# Nanobody binding to a *Caulobacter* zinc-finger protein

The target is a transcription factor zinc-finger domain-containing protein from *Caulobacter*, or possibly one domain of it.

Target sequence: MAGVDVGGVELEFPCPHCGGQVRATIDVVRMLPVLDCPDCGGRFGVDLDAFSAQVTQAEAAAKPARRGRR

Starting nanobody, numbered sequentially along the chain: QVQLVETGGGLVQPGGSLKLSCAASGSIYTFDYMGWYRQAPGKQRELVATMSSSGSSYSEDSVKGRFTISRDNAKNTVYLQMNSLKPEDTAVYYCNAFTFGRGEQDYWGQGTQVTVSS

Here is the predicted structure of the unmutated complex.
Amino acid sequence: MAGVDVGGVELEFPCPHCGGQVRATIDVVRMLPVLDCPDCGGRFGVDLDAFSAQVTQAEAAAKPARRGRR
Amino acid sequence: QVQLVETGGGLVQPGGSLKLSCAASGSIYTFDYMGWYRQAPGKQRELVATMSSSGSSYSEDSVKGRFTISRDNAKNTVYLQMNSLKPEDTAVYYCNAFTFGRGEQDYWGQGTQVTVSS
Repeated sequence: MAGVDVGGVELEFPCPHCGGQVRATIDVVRMLPVLDCPDCGGRFGVDLDAFSAQVTQAEAAAKPARRGRR
Repeated sequence: QVQLVETGGGLVQPGGSLKLSCAASGSIYTFDYMGWYRQAPGKQRELVATMSSSGSSYSEDSVKGRFTISRDNAKNTVYLQMNSLKPEDTAVYYCNAFTFGRGEQDYWGQGTQVTVSS
């Protein structure tokens, strides 16, 4: 399929322990929705509803505005 | 010792339905995530759907609208209702459970075969 691969898109996730921002690609979160915060060392679970919305948004931003674009 | 046991796989025609179940035995806690992955021959294992203990969920775009994940936390059991099945859904489906507890955190079942073929 030509063109779109959002798995490499980086998202930011707030650490619930310290408020630090943790960056991870969509593919990393898809493998296991658990991240390590580099600021405090804490592990936390990604909010799956928020993640689902962010993935949908990334997919929409990467697609042509109409079918047929190449 | 925690063991995940999948049931509900089998052979079905395109357009058919199956419901997968996975119960965790030996668990002393509610898992933070339970979900389903699948692996077709010659391909990497991919996430199908996962659900947190609070009921939030994520599903891959290819299965949205057709597959529904649900959980019974009291029984440590996760389900996958699979409707409108396609040959492309043919794979071994693996149950996964994760907890932040001390010791082992990530658990996998042995898998159940789903085959969609006329």

All structures and binding effects described here are computed, not measured.

## 1. Glu104Asp and Asp106Asn

The first mutant shortens one acidic residue in the nanobody's CDR3 and neutralizes another, neither in regular contact with the target. Predicted binding is weaker, and the starting design remains the parent sequence. The mutant cannot be placed reliably on the target, so contacts offer no explanation.

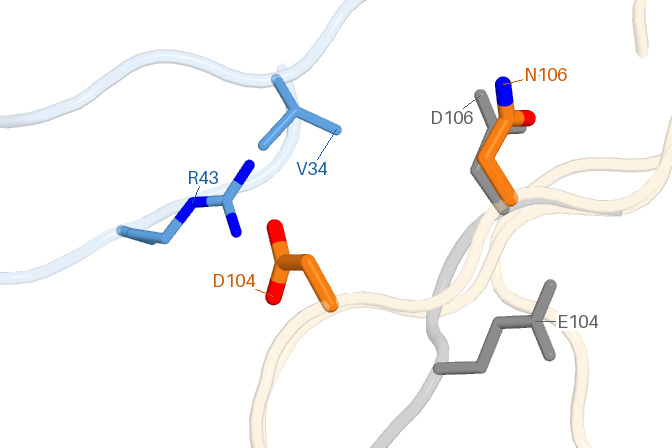
Glu104Asp and Asp106Asn overlaid on the parent pose near target Val34 and Arg43, with old side chains gray, new ones orange and target residues blue. Throughout, dashed lines are the polar contacts of just the one model drawn; only those that persist from model to model count as bonds in the text.

## 2. Ser52Asp and Asp106Asn

Binder Ser52, in CDR2, grazes target Leu48, while binder Asp106 has no lasting partner. The pair of changes is computed to be unfavorable and is dropped. Again the binding position is uncertain, leaving the cause open.

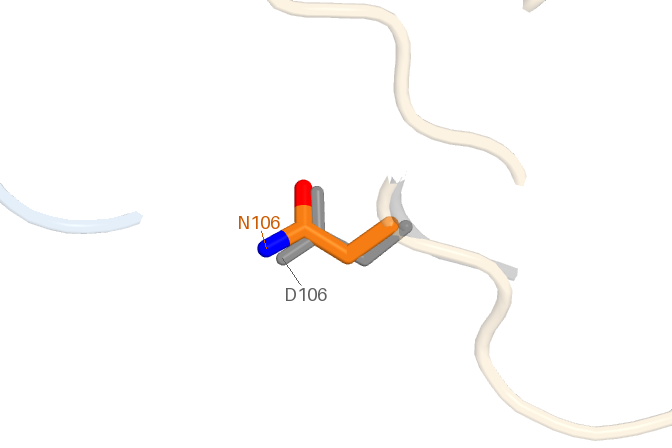
Asp106Asn overlaid on the parent pose, with no target residue close enough to draw.

## 3. Tyr33Gly and Ser56Asn

Tyr33 of CDR1 lies against target Pro33, Val34, Gly45 and Leu48, and hydrogen-bonds to the target backbone at Pro33 and Val46. Ser56 of CDR2 brushes target Leu48 and Asp49. Predicted affinity decreases sharply, and both changes are discarded. No dependable complex emerges. Glycine removes both the ring and its hydroxyl, a likely cause, although the second change may contribute.

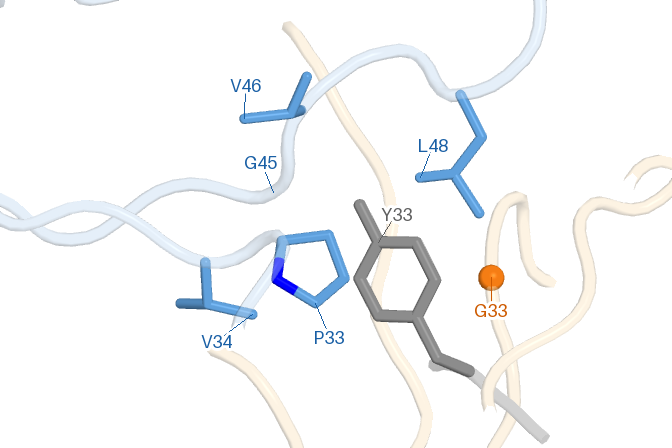
Tyr33Gly beside target Pro33, Val34, Gly45, Val46 and Leu48.

## 4. Tyr29Phe and Ser52Asp

This mutant removes a hydroxyl from CDR1 Tyr29, which has no consistent target contact, and puts a charge at binder position 52, near target Leu48. Computed binding goes down, so the parent sequence stands. The modelled arrangement is too uncertain to implicate either change.

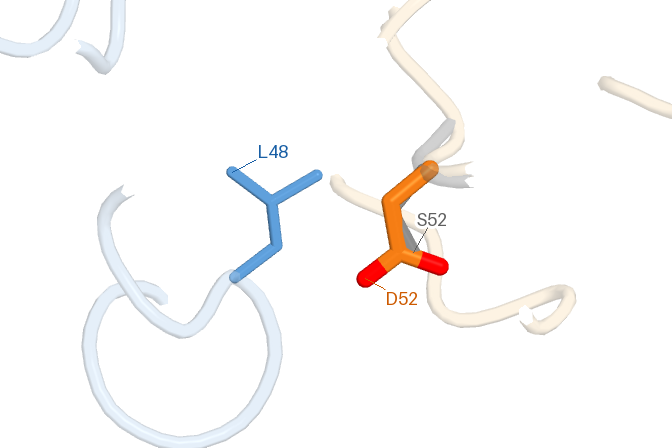
Ser52Asp overlaid on the parent pose beside target Leu48.

## 5. Gly101Asp and Glu104Asp

Both changes fall in CDR3, at residues that do not steadily engage the target. Predicted binding is much stronger, and this mutant becomes the parent sequence.

Binder Asp104 now rests against target Arg43 and forms a salt bridge with it, while Asp101 finds no regular partner. The ion pair plausibly helps, but Glu104Asp also appears in the first mutant, so its context matters. Asp101 may restrict the loop's flexibility or make its overall charge better suited to the arginine.

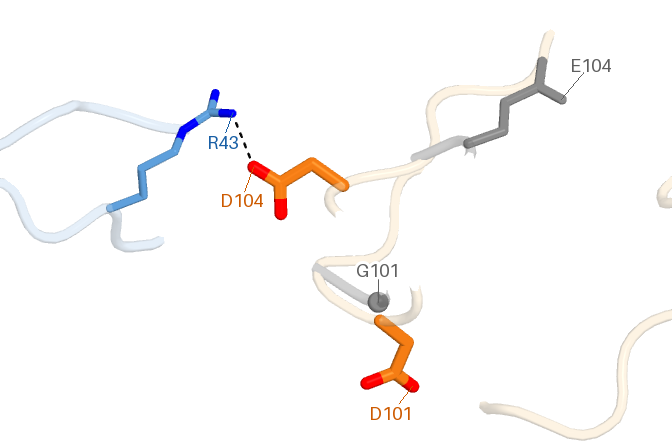
Glu104Asp and Gly101Asp near target Arg43, with the old binder overlaid on the new pose.

## 6. Thr30Ile, Ser52Asp and Ser54Asp

Of these residues, Thr30 in CDR1 and Ser52 and Ser54 in CDR2, only Ser52 reaches the target, lightly, at Leu48. The combination is expected to hurt binding severely and is not kept. The nanobody adopts a different pose, in which none of the new residues holds a contact. Two added carboxylates may be repelled by target Asp49, which lies near CDR2 in the parent complex.

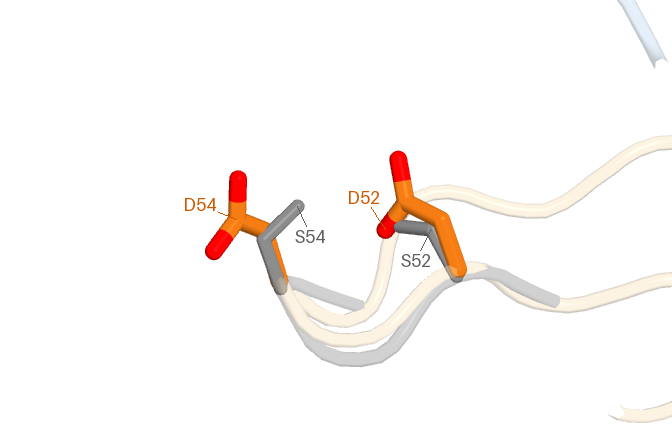
Ser52Asp and Ser54Asp, with the old binder overlaid on the new pose and no target residue within drawing range.

## 7. Thr30Ile, Arg102Asp and Asp106Asn

The CDR1 change returns alongside two charge changes in CDR3, all at positions without persistent target contacts. Predicted affinity increases, and all three enter the parent sequence.

Binder Asn106 just reaches target Leu32, while Ile30 and Asp102 remain unengaged, so contacts explain little. Reversing the charge at binder position 102 might ease the loop's approach to target Arg43, but no single change can be credited.

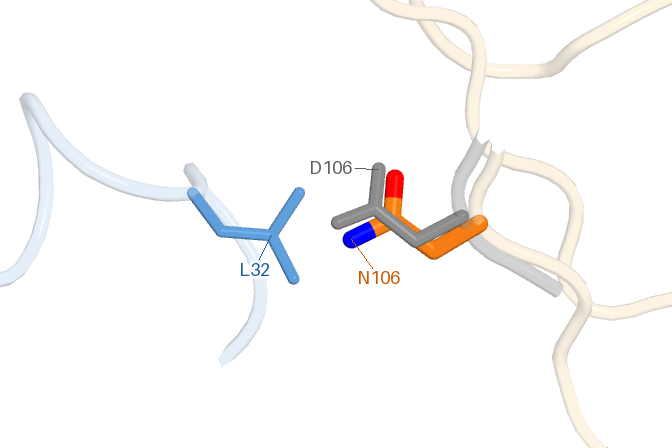
Asp106Asn beside target Leu32.

## 8. Tyr33Ser, Ser57Met and Phe100Leu

Binder Tyr33 covers the patch around target Pro33, and Phe100 of CDR3 lies across target Val34, Arg43, Phe44 and Gly45. Ser57 of CDR2 skims target Leu48, Asp49 and Ser52. Computed binding goes down steeply, and the mutant is set aside. Its placement is unreliable. Losing two aromatic rings probably uncovers the target's strands, where Gly45, having no side chain, leaves room for a flat neighbor.

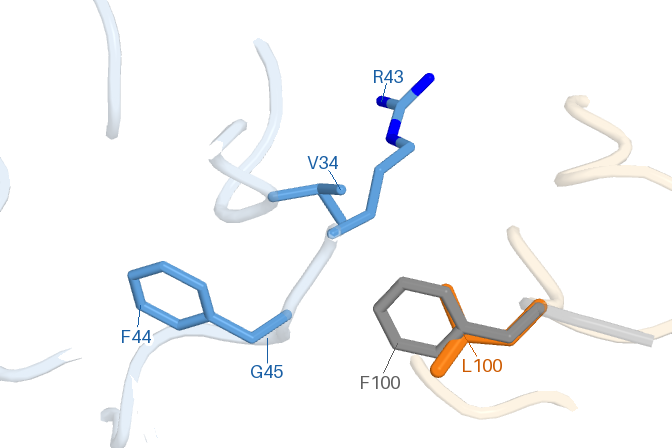
Phe100Leu overlaid on the parent pose against target Val34, Arg43, Phe44 and Gly45.

## 9. Ser57Ala and Tyr58Asn

Next to the lightly engaged Ser57, CDR2 Tyr58 sits on a target helix, contacting Leu48, Phe51, Ser52 and Val55. These changes are computed to be strongly unfavorable, leaving the parent sequence as it is.

Binder Ala57 keeps the serine's glancing contacts, and binder Ser56 settles against target Asp49, but Asn58 falls short of target Val55. A small polar amide is probably a poor cover for this largely hydrophobic helix face.

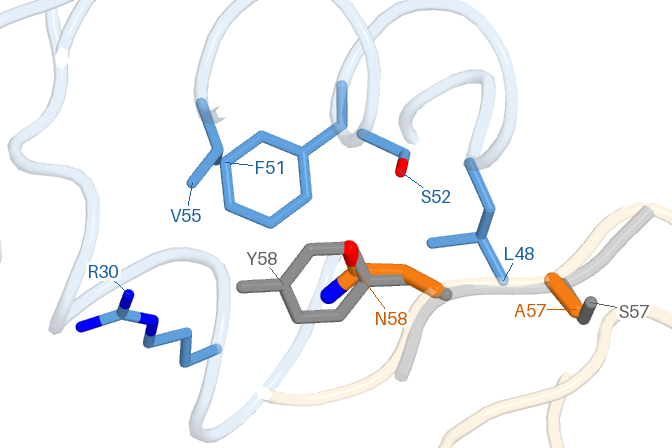
Tyr58Asn and Ser57Ala with target Arg30, Leu48, Phe51, Ser52 and Val55.

## 10. Ser52Trp and Ser56Arg

Large side chains replace two CDR2 serines that lie at the edge of target Leu48 and, for Ser56, target Asp49. Predicted binding is far weaker, and neither change is retained. No well-defined complex is obtained, possibly because the added bulk crowds the helix.

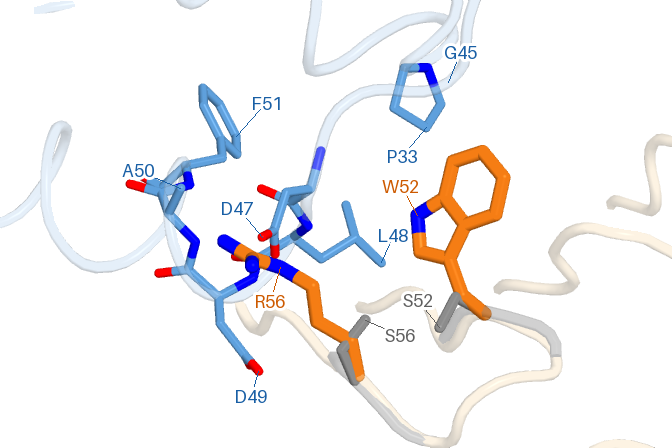
Ser52Trp and Ser56Arg overlaid on the parent pose near target Pro33, Gly45 and Asp47 through Phe51.

## 11. Ser52Val, Ser56Arg and Asp104Arg

The same serines change together with binder Asp104, the salt-bridge partner of target Arg43. Predicted affinity decreases greatly, and the mutant is abandoned.

Binder Val52 contacts target Leu48 and binder Arg56 pairs with target Asp49. However, the pose shifts, binder Tyr58 loses target Val55, and Arg104 has no stable partner. Replacing attraction to target Arg43 with repulsion likely outweighs the new contacts.

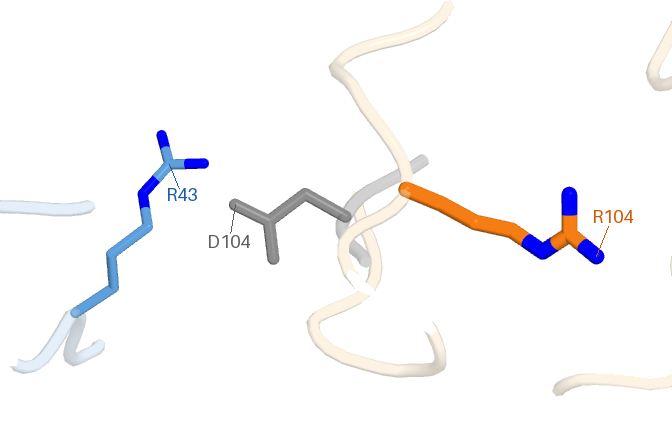
Asp104Arg near target Arg43.

## 12. Tyr33Phe and Thr99Asp

One change strips the hydroxyl from binder Tyr33, which hydrogen-bonds to the backbone of target Val46. The other charges CDR3 Thr99, which lacks a regular contact. Together they are expected to hurt binding and are not adopted.

Binder Phe33 preserves the ring's contacts but cannot make the hydrogen bond, and Asp99 gains nothing. The hydroxyl may therefore matter, though the aspartate could equally account for the loss.

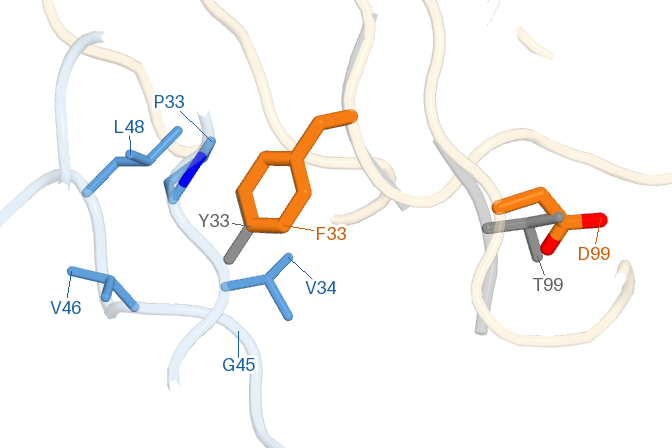
Tyr33Phe and Thr99Asp with target Pro33, Val34, Gly45, Val46 and Leu48.

## 13. Phe98Trp and Asn106His

In CDR3, Phe98 nestles against target Leu32 and Val34, and Asn106 brushes target Leu32. Computed binding goes down markedly, so the parent sequence is unchanged. Binder Trp98 keeps the same partners and His106 meets target Leu32 more fully, so lost contacts are not the explanation. The larger rings may fit this spot less comfortably.

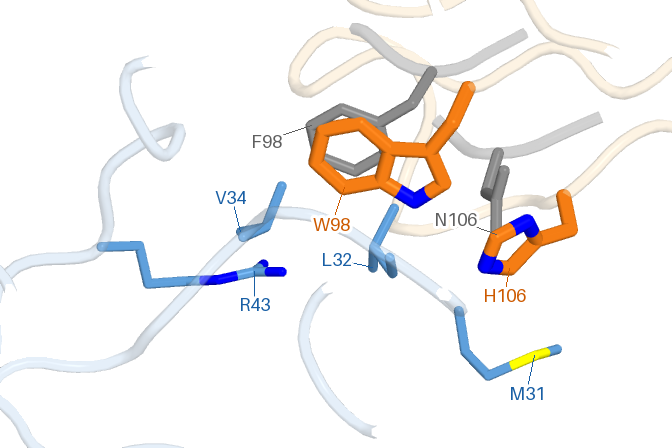
Phe98Trp and Asn106His with target Met31, Leu32, Val34 and Arg43.

## 14. Ser52Asp and Asp104Glu

Binder Ser52, at the margin of target Leu48, again becomes aspartate, while the acid paired with target Arg43 regains its original length. Predicted binding is stronger, and both changes are carried forward.

Binder Glu104 maintains the salt bridge, Asp52 rests against target Leu48, and binder Ser56 gains a hydrogen bond to target Asp49. CDR2 may be seated better as a result. Ser52Asp also occurs in three discarded mutants, so any benefit seems to depend on the surrounding sequence.

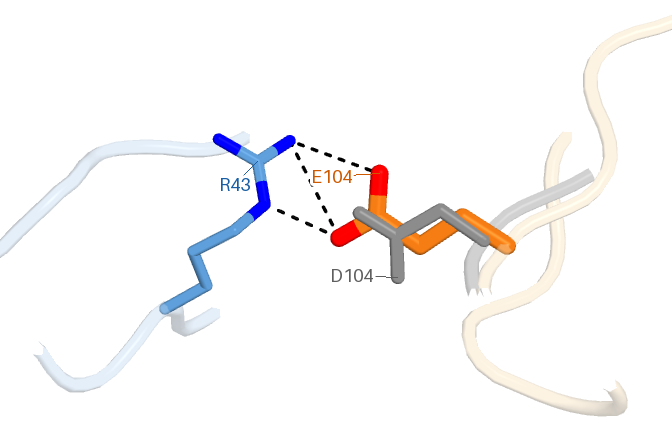
Asp104Glu beside target Arg43.

## 15. Tyr58Lys, Phe98Leu and Phe100Leu

Three binder rings are replaced: Tyr58 on target Phe51, Ser52 and Val55, Phe98 on target Leu32 and Val34, and Phe100 on the strands around target Gly45. The set is computed to be highly unfavorable and is rejected. The nanobody has no reliable position, consistent with losing broad nonpolar contact on both the helix and the strands.

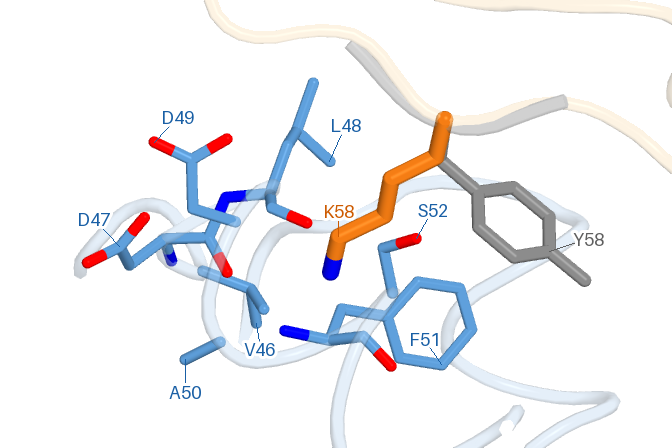
Tyr58Lys overlaid on the parent pose beside target Val46 through Ser52.

## 16. Thr99Asp and Asn106Asp

Two more acids enter CDR3, at positions with no steady contact in the current complex. Predicted affinity decreases substantially, and the parent sequence is retained. Neither aspartate engages the target, and binder Glu104 no longer lies closely against target Arg43. Repulsion within an already acidic loop may distort it, suggesting that the placement of negative charge matters.

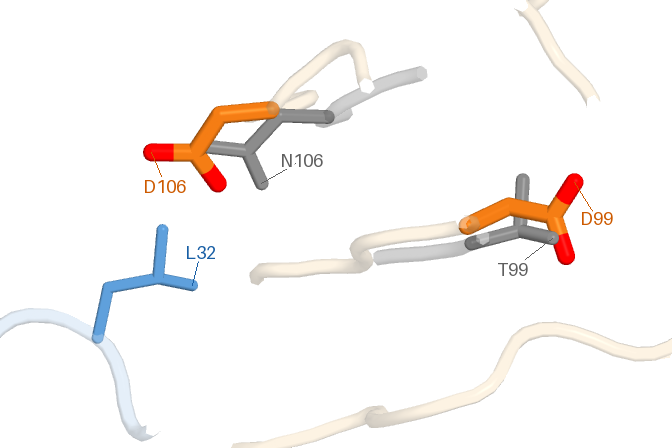
Asn106Asp and Thr99Asp near target Leu32.

## 17. Tyr33Glu, Met51Gln and Ser56Tyr

Binder Tyr33 hydrogen-bonds to the target backbone at Pro33 and Val46. In CDR2, Met51 grazes target Leu48 and Ser56 hydrogen-bonds to target Asp49. These changes are expected to hurt binding badly and go no further. The complex is poorly defined. A carboxylate is probably ill suited to the tyrosine's nonpolar site, and the CDR2 changes may add to the damage.

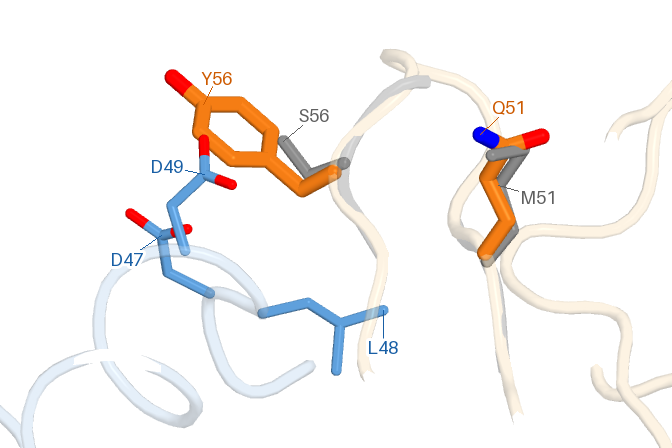
Ser56Tyr and Met51Gln overlaid on the parent pose near target Asp47, Leu48 and Asp49.

## 18. Thr50Leu and Phe98Val

Thr50 of CDR2 contacts target Leu48, and binder Phe98 spans target Leu32 and Val34. Predicted binding is much weaker, and the changes are left out.

Binder Leu50 additionally reaches target Pro33, but Val98 loses target Val34, and binder Glu104 loses its contact and salt bridge with target Arg43. The phenyl ring may both cover the target and hold CDR3 in position, although the two changes are not separated.

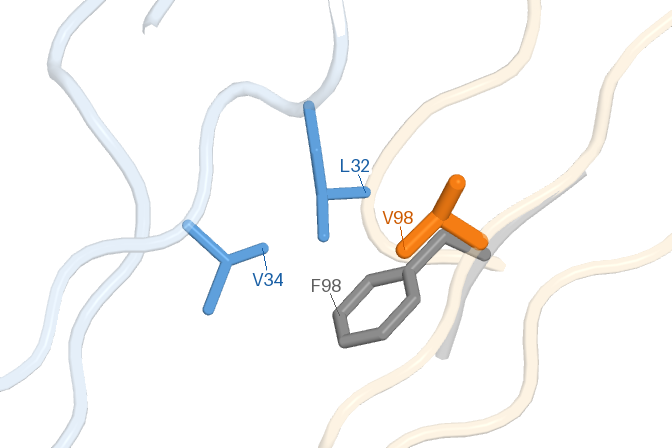
Phe98Val beside target Leu32 and Val34.

## The best design and what the target favors

The best design is mutant 14, with the sequence: QVQLVETGGGLVQPGGSLKLSCAASGSIYIFDYMGWYRQAPGKQRELVATMDSSGSSYSEDSVKGRFTISRDNAKNTVYLQMNSLKPEDTAVYYCNAFTFDDGEQNYWGQGTQVTVSS

It carries Thr30Ile, Ser52Asp, Gly101Asp, Arg102Asp and Asp106Asn, with Glu104 restored. Its predicted binding is far stronger than that of the starting design, and its interface is modelled with confidence.

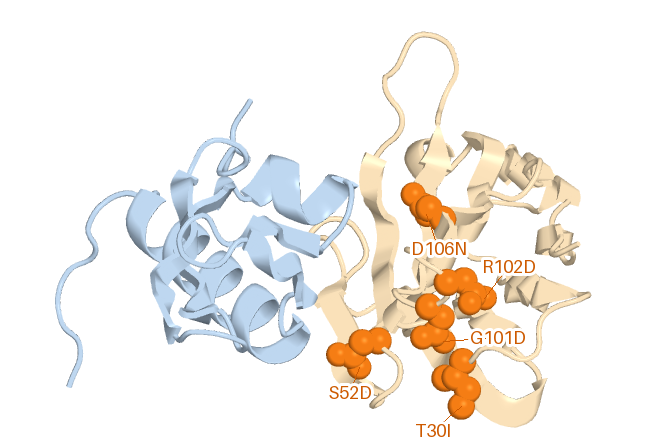
The final complex, with the target pale blue, the binder pale orange and side chains differing from the start as orange spheres.

The predictions favor an aromatic core: binder Tyr33 over target Pro33 and Gly45, with its hydroxyl bonded to the backbone; Tyr58 on the helix at target Phe51 and Val55; Phe98 on target Leu32 and Val34; and Phe100 across the strands. Every mutant that alters one of these rings has weaker predicted binding, though each carries other changes too.

Around this core, the predictions favor an acid at binder position 104 facing target Arg43, and compact residues near target Leu48 and Asp49, as with binder Thr50, Asp52 and Ser56. The framework also takes part, though it is never varied: binder Tyr37 hydrogen-bonds to the target backbone at Arg30 and Met31, and binder Leu47 and Glu60 meet target Arg30, the latter through a salt bridge. Binder Asp61 remains near the like-charged target Glu59.

Aspartates at binder positions 101 and 102 accompany predicted gains without steady contacts of their own. The predictions disfavor combinations that add an acid at binder position 54 or 99, put bulky side chains at 52 or 56, or set a positive charge opposite target Arg43.